User: The target is a dinitrogenase iron-molybdenum cofactor biosynthesis domain-containing protein, possibly just one domain of it, and the binder is a nanobody. How does the starting design sit?

Target: MKRIALSTFNNRISSRLDSADEIQILTLKDKLVKKTETIRIIPSSPLDKIQQILELNPDVLICGGLTQLCDSKLKNSKINVIPWVKGNTEEVLKEFIEGRLSETELTSEKIN

Starting nanobody: QVQLVESGGGSVQPGGSLRLSCVVSGYTFSIFQRGWFRQVPGKGLEWVSGILISGGIPYYADSVKGRFTISQDNAKNTVYLQMNSLKPEDTAMYYCAATLSPPFTTELLAYWGKGTQVTVSS

A model of the two together, with the target as the first chain:
């Protein structure tokens, strides 16, 4: 099972992580979504918002733009951060499941 | 009782086409996603394709992309898998799956069909 967090505003990836008003967490097993959660971000400073995300402890965070300060704080965690993503949540989920959102998620050419 | 029933399997020569269907019945909750999986005897289950119900956005494993097309007819509660340019390695038991979203919970319920056999051989 893998917990995928999306930083969102109005069902789209928020253009800036520090402007997101909710985190949507999808729990996946074998390309099937097994659980969905929506967590409101308590209005606060950008670093306090990042701390809220760290406490959710997702496996992957898919987000929009990051400041250097937010990026540095996230890099001290175990979270796999995929930044600078745009689109609605379903389009982003499709791209993630197909393995197109990370340089480490390569297209397999060996199996048909 | 929720049931998924596949049909459209059969035998075909390499390069041929088949269309699988899966009808979902007996549900009282919204369908979140539908998908197709396949299994070769003695091997693990392989994901083939899926579709998110609300946006109708299809997605595919790399091994079938460009050859297979998933689609849905929500009025008939049916998902389809159009399989073109079939290869011997596509031979497998094909299973339909769906996840349903009950109200007042974060947990989705997964349901599976009994499968339909696809055989591609010369």
């Amino acid at each position: 099972m893998k917990r995928i967090a999306l930083s969102t505003f109005n069902n789209r990836i928020s253009s800036r992580l520090d402007s997101a008003d909710e985190i949507q967490i999808l729990t996946l097993k074998d390309k099937l979504v097994k659980k969905t959660e929506t967590i409101r971000i308590i209005p606060s400073s950008p670093l306090d918002k990042i701390q809220q995300i760290l406490e959710l402890n997702p496996d992957v965070l898919i987000c929009g733009g990051l400041t250097q300060l937010c990026d540095s704080k996230l890099k001290n965690s175990k979270i796999n951060v995929i930044p600078w993503v745009k689109g609605n949540t379903e389009e982003v989920l499709k791209e993630f499941i197909e393995g197109r959102l990370s340089e480490t998620e390569l297209t397999s050419e060996k199996i048909n | 009782q929720v049931q998924l029933v596949e049909s459209g399997g059969g035998s075909v020569q390499p390069g041929g086409s088949l269309r699988l269907s899966c009808v979902v019945s007996g549900y009282t909750f919204s369908i979140f996603q539908r998908g197709w999986f396949r299994q070769v005897p003695g091997k693990g289950l392989e994901w083939v394709s899926g579709i998110l119900i609300s946006g109708g956005i299809p997605y595919y494993a790399d091994s079938v992309k460009g050859r297979f097309t998933i689609s849905q007819d929500n009025a008939k509660n049916t998902v389809y898998l159009q399989m073109n340019s079939l290869k011997p390695e596509d031979t497998a038991m094909y299973y339909c799956a769906a996840t349903l979203s009950p109200p007042f919970t974060t947990e989705l319920l997964a349901y599976w069909g009994k499968g339909t056999q696809v055989t591609v051989s010369s």

Model: It spans a strand and a helix of the target. With residues numbered sequentially along each chain, the binder's CDR3 runs beside the strand, Thr106 and Leu108 forming backbone hydrogen bonds with target Thr36 and Lys34. The binder's Gln33, Phe37, Thr99 and Trp112 surround target Leu32, while CDR2 covers the helix from target Glu90 to Glu98. All structures and binding effects here are predictions from computer-generated interfaces, not measurements.

Swaps are always in the binder, and each round is compared with the running best, initially this design.

User: What happens with Tyr59→Leu and Leu108→Pro?

Model: The pair is predicted to be strongly deleterious, and the model cannot place the binder reliably. Tyr59 originally lies against target Lys94, Ile97 and Glu98, and Leu108 along target Val33 to Thr36. Proline has no backbone NH and fits poorly in strands, so it may disrupt the pairing with target Lys34, though either swap could be responsible.

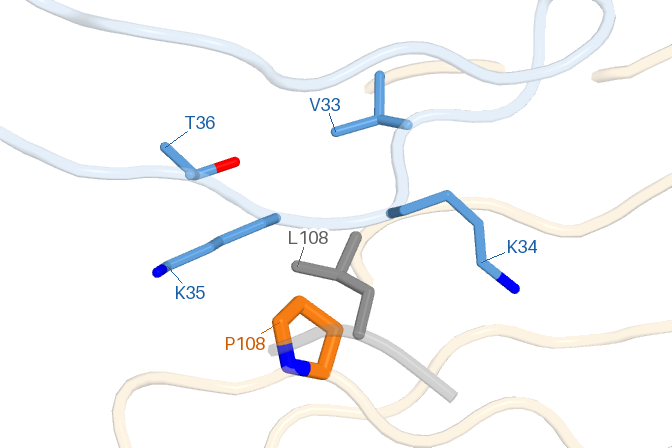
Leu108→Pro beside target Val33 to Thr36, with the old side chain gray, the new one orange and target residues blue. The close-ups each come from a single predicted structure, whose polar contacts are dashed; some don't hold up in repeat predictions, and the text doesn't count them.

User: And Phe32→Leu with Thr106→Gln?

Model: Computed binding goes down sharply, with no dependable pose. The binder's Phe32 in CDR1 normally covers target Val33 and Thr36, and Thr106 lies along target Lys35 to Glu37. Leucine offers less surface, and glutamine lacks threonine's strand-favoring branch; both losses could matter.

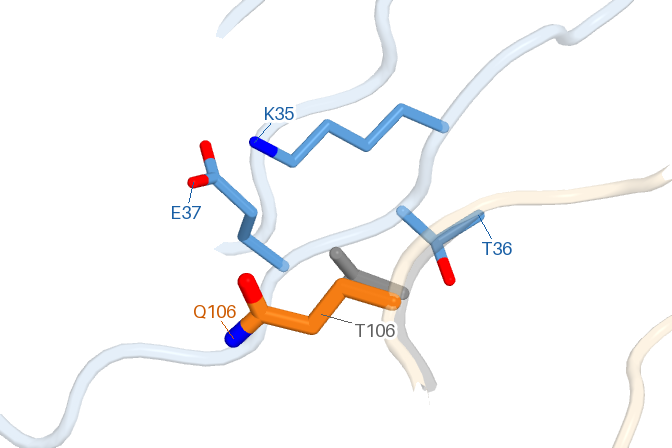
Thr106→Gln with target Lys35, Thr36 and Glu37.

User: What about Ile57→Val and Pro58→Thr, in CDR2?

Model: They are predicted to be about neutral, so the running best stays. Val57 keeps isoleucine's contact with target Glu90 and Lys94 but not Glu91. Thr58 makes a backbone hydrogen bond to that lysine, which proline only grazed. The changes may be minor, or may offset each other.

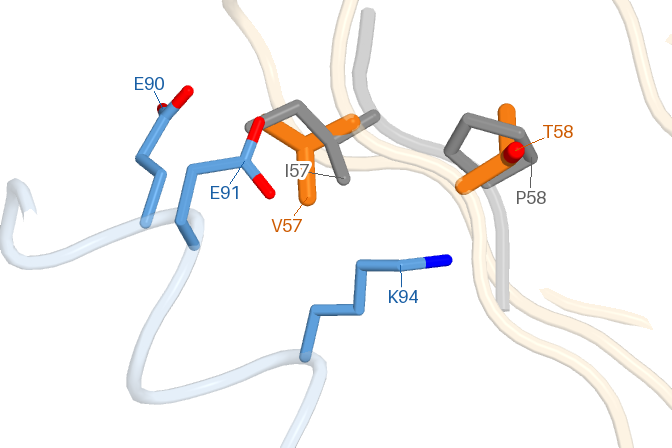
Ile57→Val and Pro58→Thr near target Glu90, Glu91 and Lys94.

User: How do Gln33→Ser and Leu52→Lys fare?

Model: This is expected to be a much weaker binder, and its placement is uncertain. The binder's Gln33 hydrogen-bonds to the backbone of target Lys31 and Val33, which serine is probably too short to reach. Lysine at 52 also brings a charge to where leucine meets target Glu90 and the hydrophobic Leu93.

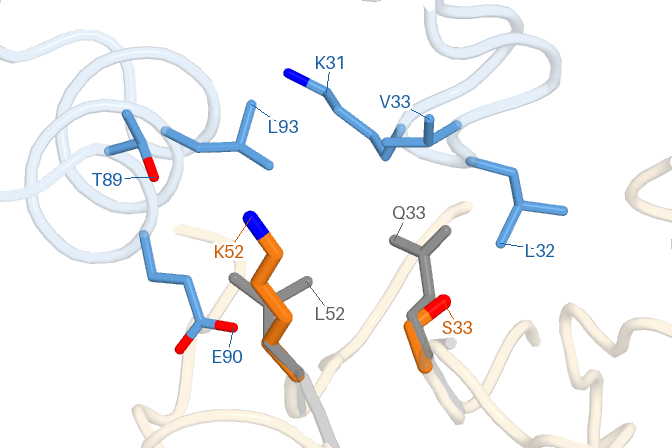
Gln33→Ser and Leu52→Lys laid onto the earlier pose, near target Lys31 to Val33, Thr89, Glu90 and Leu93.

User: And Phe32→Val with Gly55→Ser?

Model: Computed binding goes down. The binder's Val32 makes no lasting contact where the ring covered target Val33 and Thr36. Ser55 hydrogen-bonds to target Glu90, as glycine's backbone did. Elsewhere, Pro58 gains a backbone bond to target Lys94, and Leu108 loses target Lys35. The missing ring seems the likelier cause.

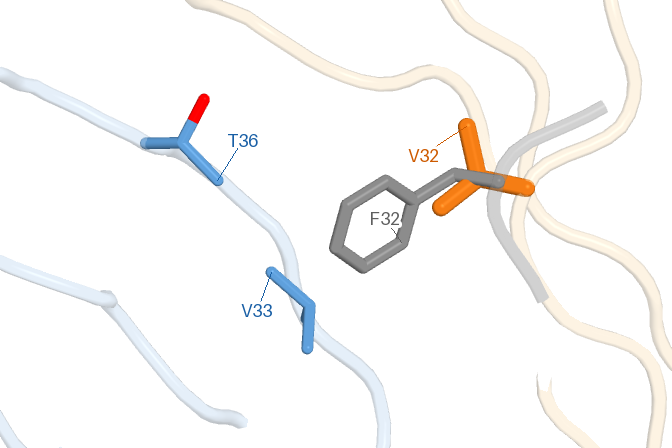
Phe32→Val with target Val33 and Thr36.

User: What do Gln33→Asp and Pro58→Asp do?

Model: They are predicted to be highly deleterious, leaving no trustworthy pose. Aspartate cannot donate the hydrogen bonds that the binder's Gln33 can offer the target backbone. At 58, where proline only skims target Lys94 and Glu98, the new charge might also repel the glutamate.

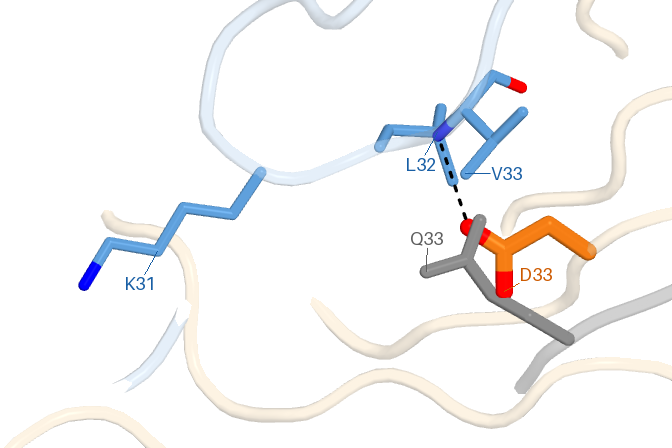
Gln33→Asp with target Lys31, Leu32 and Val33.

User: Next, Gly55→His and Tyr59→Leu?

Model: A far weaker binder is expected, with no settled placement. Histidine may crowd the turn where Gly55 bonds to target Glu90, and leucine replaces the ring lying on the target helix. Leu59 has now appeared in two losing pairs, but never alone.

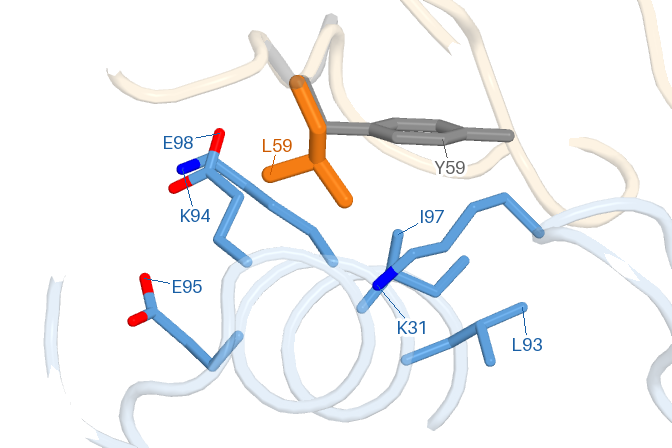
Tyr59→Leu laid onto the earlier pose, among target Lys31, Leu93, Lys94, Glu95, Ile97 and Glu98.

User: How about Leu52→Arg with Ile57→Val?

Model: Computed binding drops steeply, and the pose becomes unreliable. Since Val57 was tolerated earlier, arginine is the main suspect. Like lysine, it puts a positive charge by target Leu93, and the nearby target Glu90 apparently does not compensate.

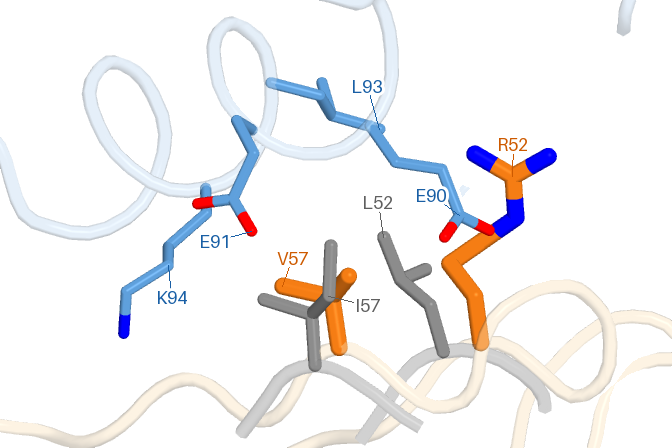
Leu52→Arg and Ile57→Val near target Glu90, Glu91, Leu93 and Lys94.

User: And Ile57→Val with Thr99→Val?

Model: The predicted effect is essentially neutral. Val57 touches target Glu91 and Lys94, this time losing Glu90. In CDR3, Val99 meets target Leu32 just as the similarly shaped threonine did, suggesting that the hydroxyl matters little. Neither swap is kept.

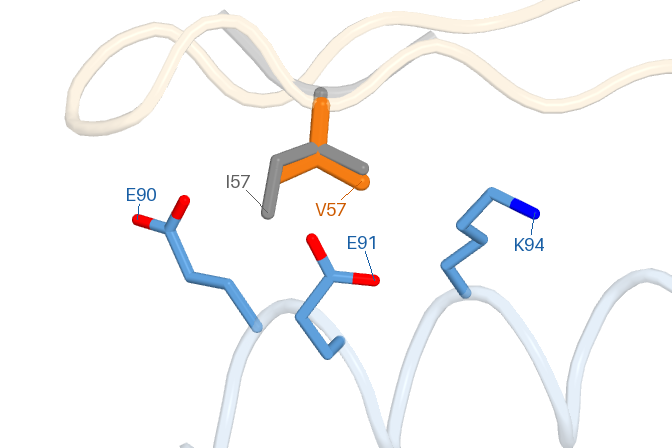
Ile57→Val with target Glu90, Glu91 and Lys94.

User: What comes of Gly55→Asn and Leu108→Gln?

Model: Together they are predicted to be severely deleterious, and no convincing pose emerges. Glutamine puts a polar group where leucine lies along the target strand, while asparagine adds bulk to the turn by target Glu90. Their effects cannot be separated.

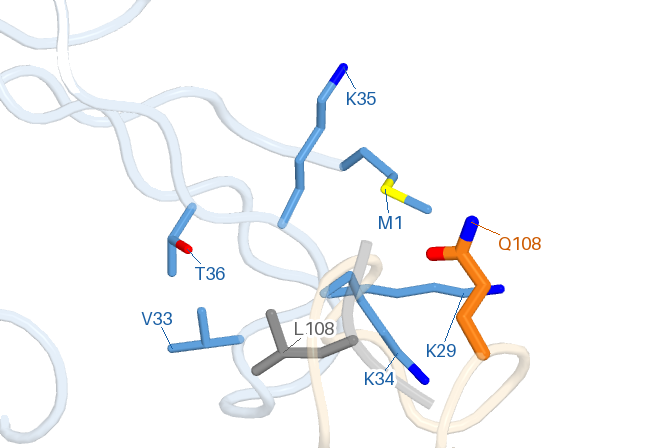
Leu108→Gln laid onto the earlier pose, with target Met1, Lys29 and Val33 to Thr36.

User: And Gly55→Val with Leu108→Ile?

Model: Computed binding again falls a long way, without a reliable placement. Branched valine may strain the glycine turn beside target Glu90. Isoleucine keeps 108 hydrophobic but branches closer to the backbone, which could alter its fit near target Lys34.

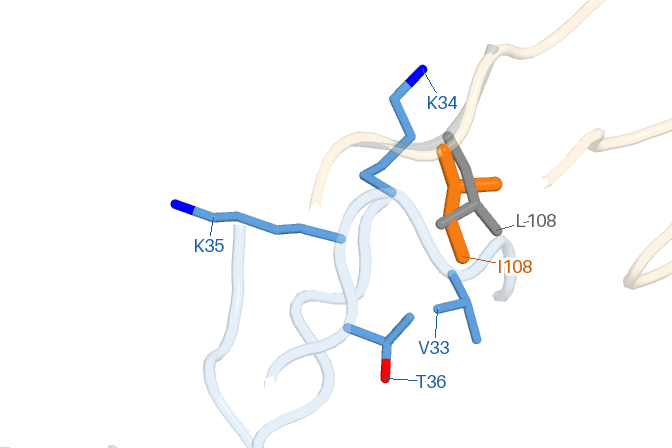
Leu108→Ile along target Val33 to Thr36.

User: What about Leu52→Ile and Pro58→Arg?

Model: The result is expected to be a weaker binder. Ile52 still meets target Glu90 and Leu93, and Arg58 makes a backbone hydrogen bond to target Lys94. The binder's Ile57 loses target Glu91, but these small shifts do not clearly explain the decline.

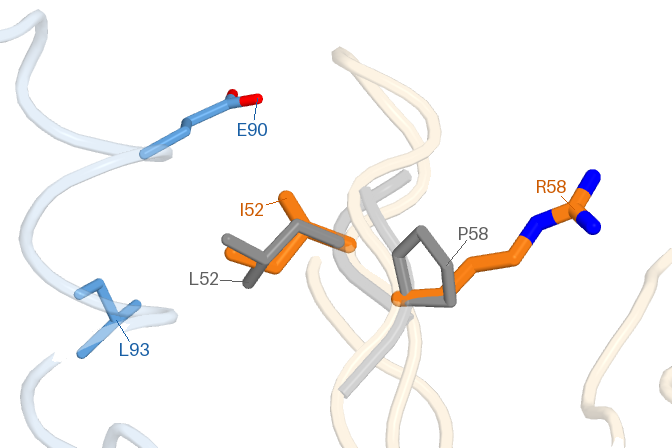
Leu52→Ile and Pro58→Arg, with target Glu90 and Leu93.

User: And Leu52→Phe with Tyr59→Ala?

Model: The pair is predicted to be beneficial and becomes the running best. Phe52 keeps target Glu90 and Leu93 and also reaches Ile97. Ala59 retains only target Glu98, giving up Lys94 and Ile97. One ring may be taking over the hydrophobic patch that the other vacates, though neither swap is tested alone.

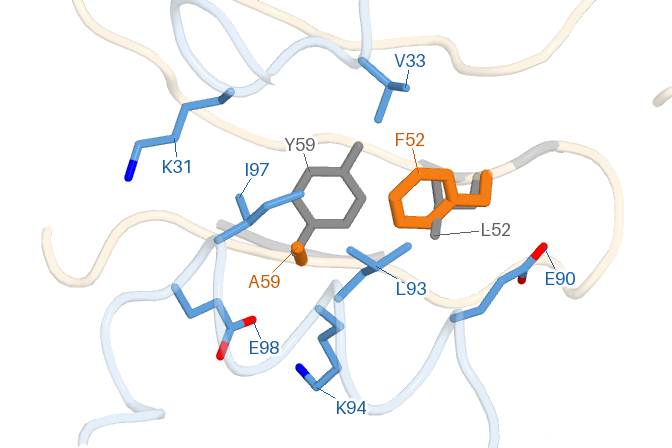
Leu52→Phe and Tyr59→Ala with target Lys31, Val33, Glu90, Leu93, Lys94, Ile97 and Glu98.

User: From that design, what do Phe32→Ile and Leu108→Asp do?

Model: Computed binding goes down heavily, and the model finds no dependable pose. The binder loses its ring over target Val33 and Thr36, and its leucine along the strand becomes a short acid. Target Lys34 and Lys35 are close, but any attraction seems insufficient to rescue the pair.

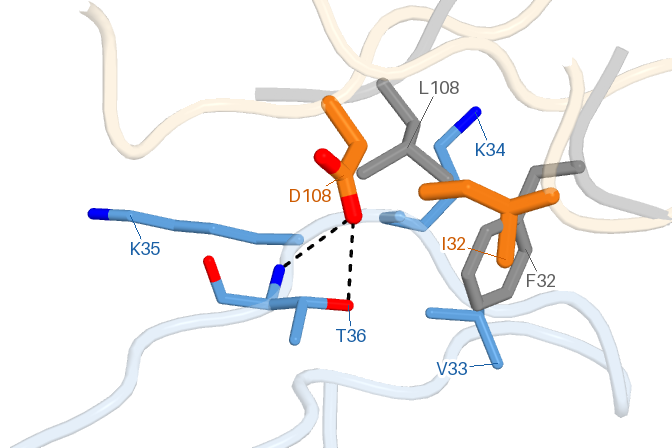
Phe32→Ile and Leu108→Asp along target Val33 to Thr36.

User: How do Gly55→Ser and Ala110→Glu turn out?

Model: Computed binding goes up, and both carry forward into the running best. In CDR3, Ala110 hardly reached target Lys34, whereas Glu110 forms a salt bridge with it and rests against target Leu32. Ser55 maintains a hydrogen bond to target Glu90. Meanwhile, Phe52 trades target Ile97 for Lys94, and the binder's Phe32 loses target Thr36. The salt bridge is a plausible source of the gain, but serine may contribute.

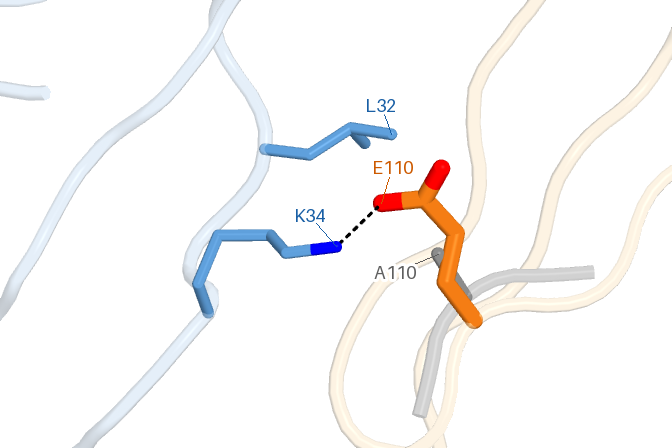
Ala110→Glu with target Leu32 and Lys34.

User: What do Ile57→Val and Thr99→Val do in this setting?

Model: Once more they are predicted to be roughly neutral, and are not kept. Val57 loses target Glu90, and Val99 stays on target Leu32. Ser55 draws closer to that glutamate, Phe52 returns from target Lys94 to Ile97, and Leu108 loses target Lys35 and Thr36, with no apparent net benefit.

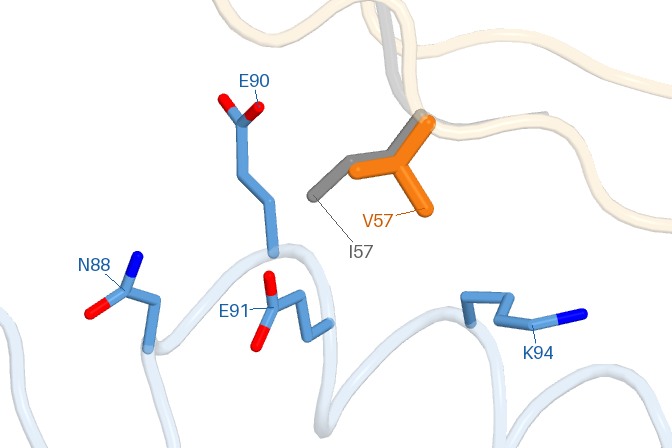
Ile57→Val near target Asn88, Glu90, Glu91 and Lys94.

User: And Ala59→Tyr with Leu108→Trp?

Model: That combination is expected to be a weaker binder. Tyr59 regains target Lys94 and Ile97, while Trp108 keeps the strand contacts and adds a hydrogen bond to target Thr36. However, the binder's Thr106 no longer rests against target Thr36 and Glu37, and its Glu107 loses the salt bridge to target Lys35. Tryptophan may displace its neighbors, or tyrosine may compete with Phe52.

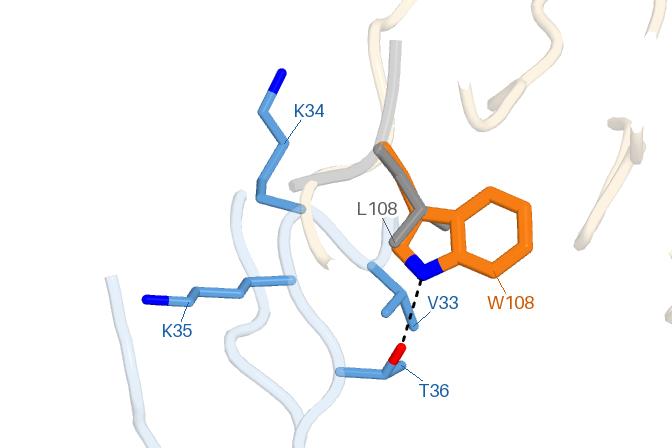
Leu108→Trp along target Val33 to Thr36.

User: What about Ser55→Asn and Ala59→His?

Model: They are predicted to be strongly deleterious. Asn55 loses serine's hydrogen bond to target Glu90 and makes no consistent contact. His59 touches target Ile97 as well as Glu98. The lost bond or crowding at the helix could explain the drop.

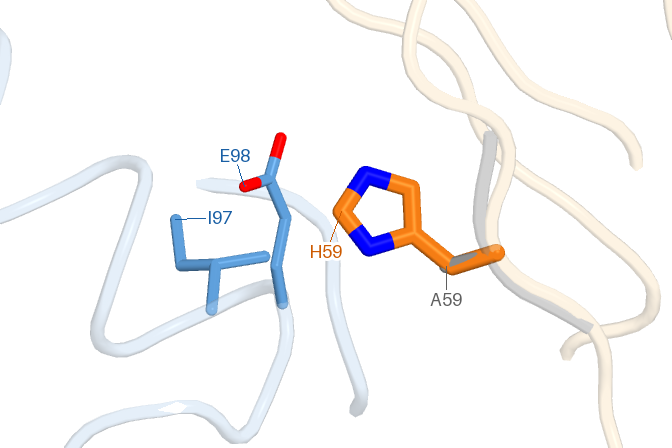
Ala59→His with target Ile97 and Glu98, the old binder laid onto the new pose.

User: Which design is best overall?

Model: The one carrying Leu52→Phe, Gly55→Ser, Tyr59→Ala and Ala110→Glu. It is expected to be a much stronger binder than the start, and its modelled interface is confident.

Final nanobody: QVQLVESGGGSVQPGGSLRLSCVVSGYTFSIFQRGWFRQVPGKGLEWVSGIFISSGIPAYADSVKGRFTISQDNAKNTVYLQMNSLKPEDTAMYYCAATLSPPFTTELLEYWGKGTQVTVSS

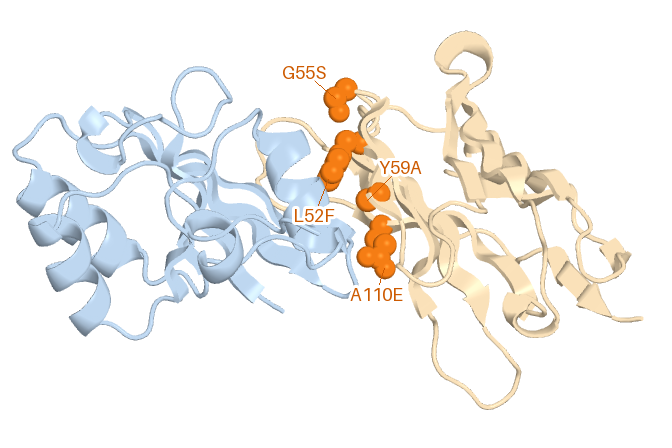
The whole final complex, with the target pale blue, the binder pale orange and side chains that differ from the start as orange spheres.

User: So what does this target want from a binder?

Model: Along the target strand, the predictions favor backbone pairing through the binder's Thr106 and Leu108, with glutamates at 107 and 110 meeting target Lys35 and Lys34. They favor keeping the binder's Phe32 on target Val33, its Gln33 bonded to the target backbone, and its framework Phe37 and Trp112 around target Leu32.

At the helix, they favor phenylalanine at 52 over target Leu93, paired with alanine at 59, and serines at 54 and 55 bonding to target Glu90. The binder's framework helps here too, with Trp47 on target Ile97, and Tyr60 and Lys65 holding target Glu98. Valine is tolerated at binder positions 57 and 99.

The predictions argue against positive charge at binder position 52, anything larger than serine at 55, and replacing Phe32, Gln33 or Leu108. Because the swaps all come in pairs, these warnings are inferences about individual positions.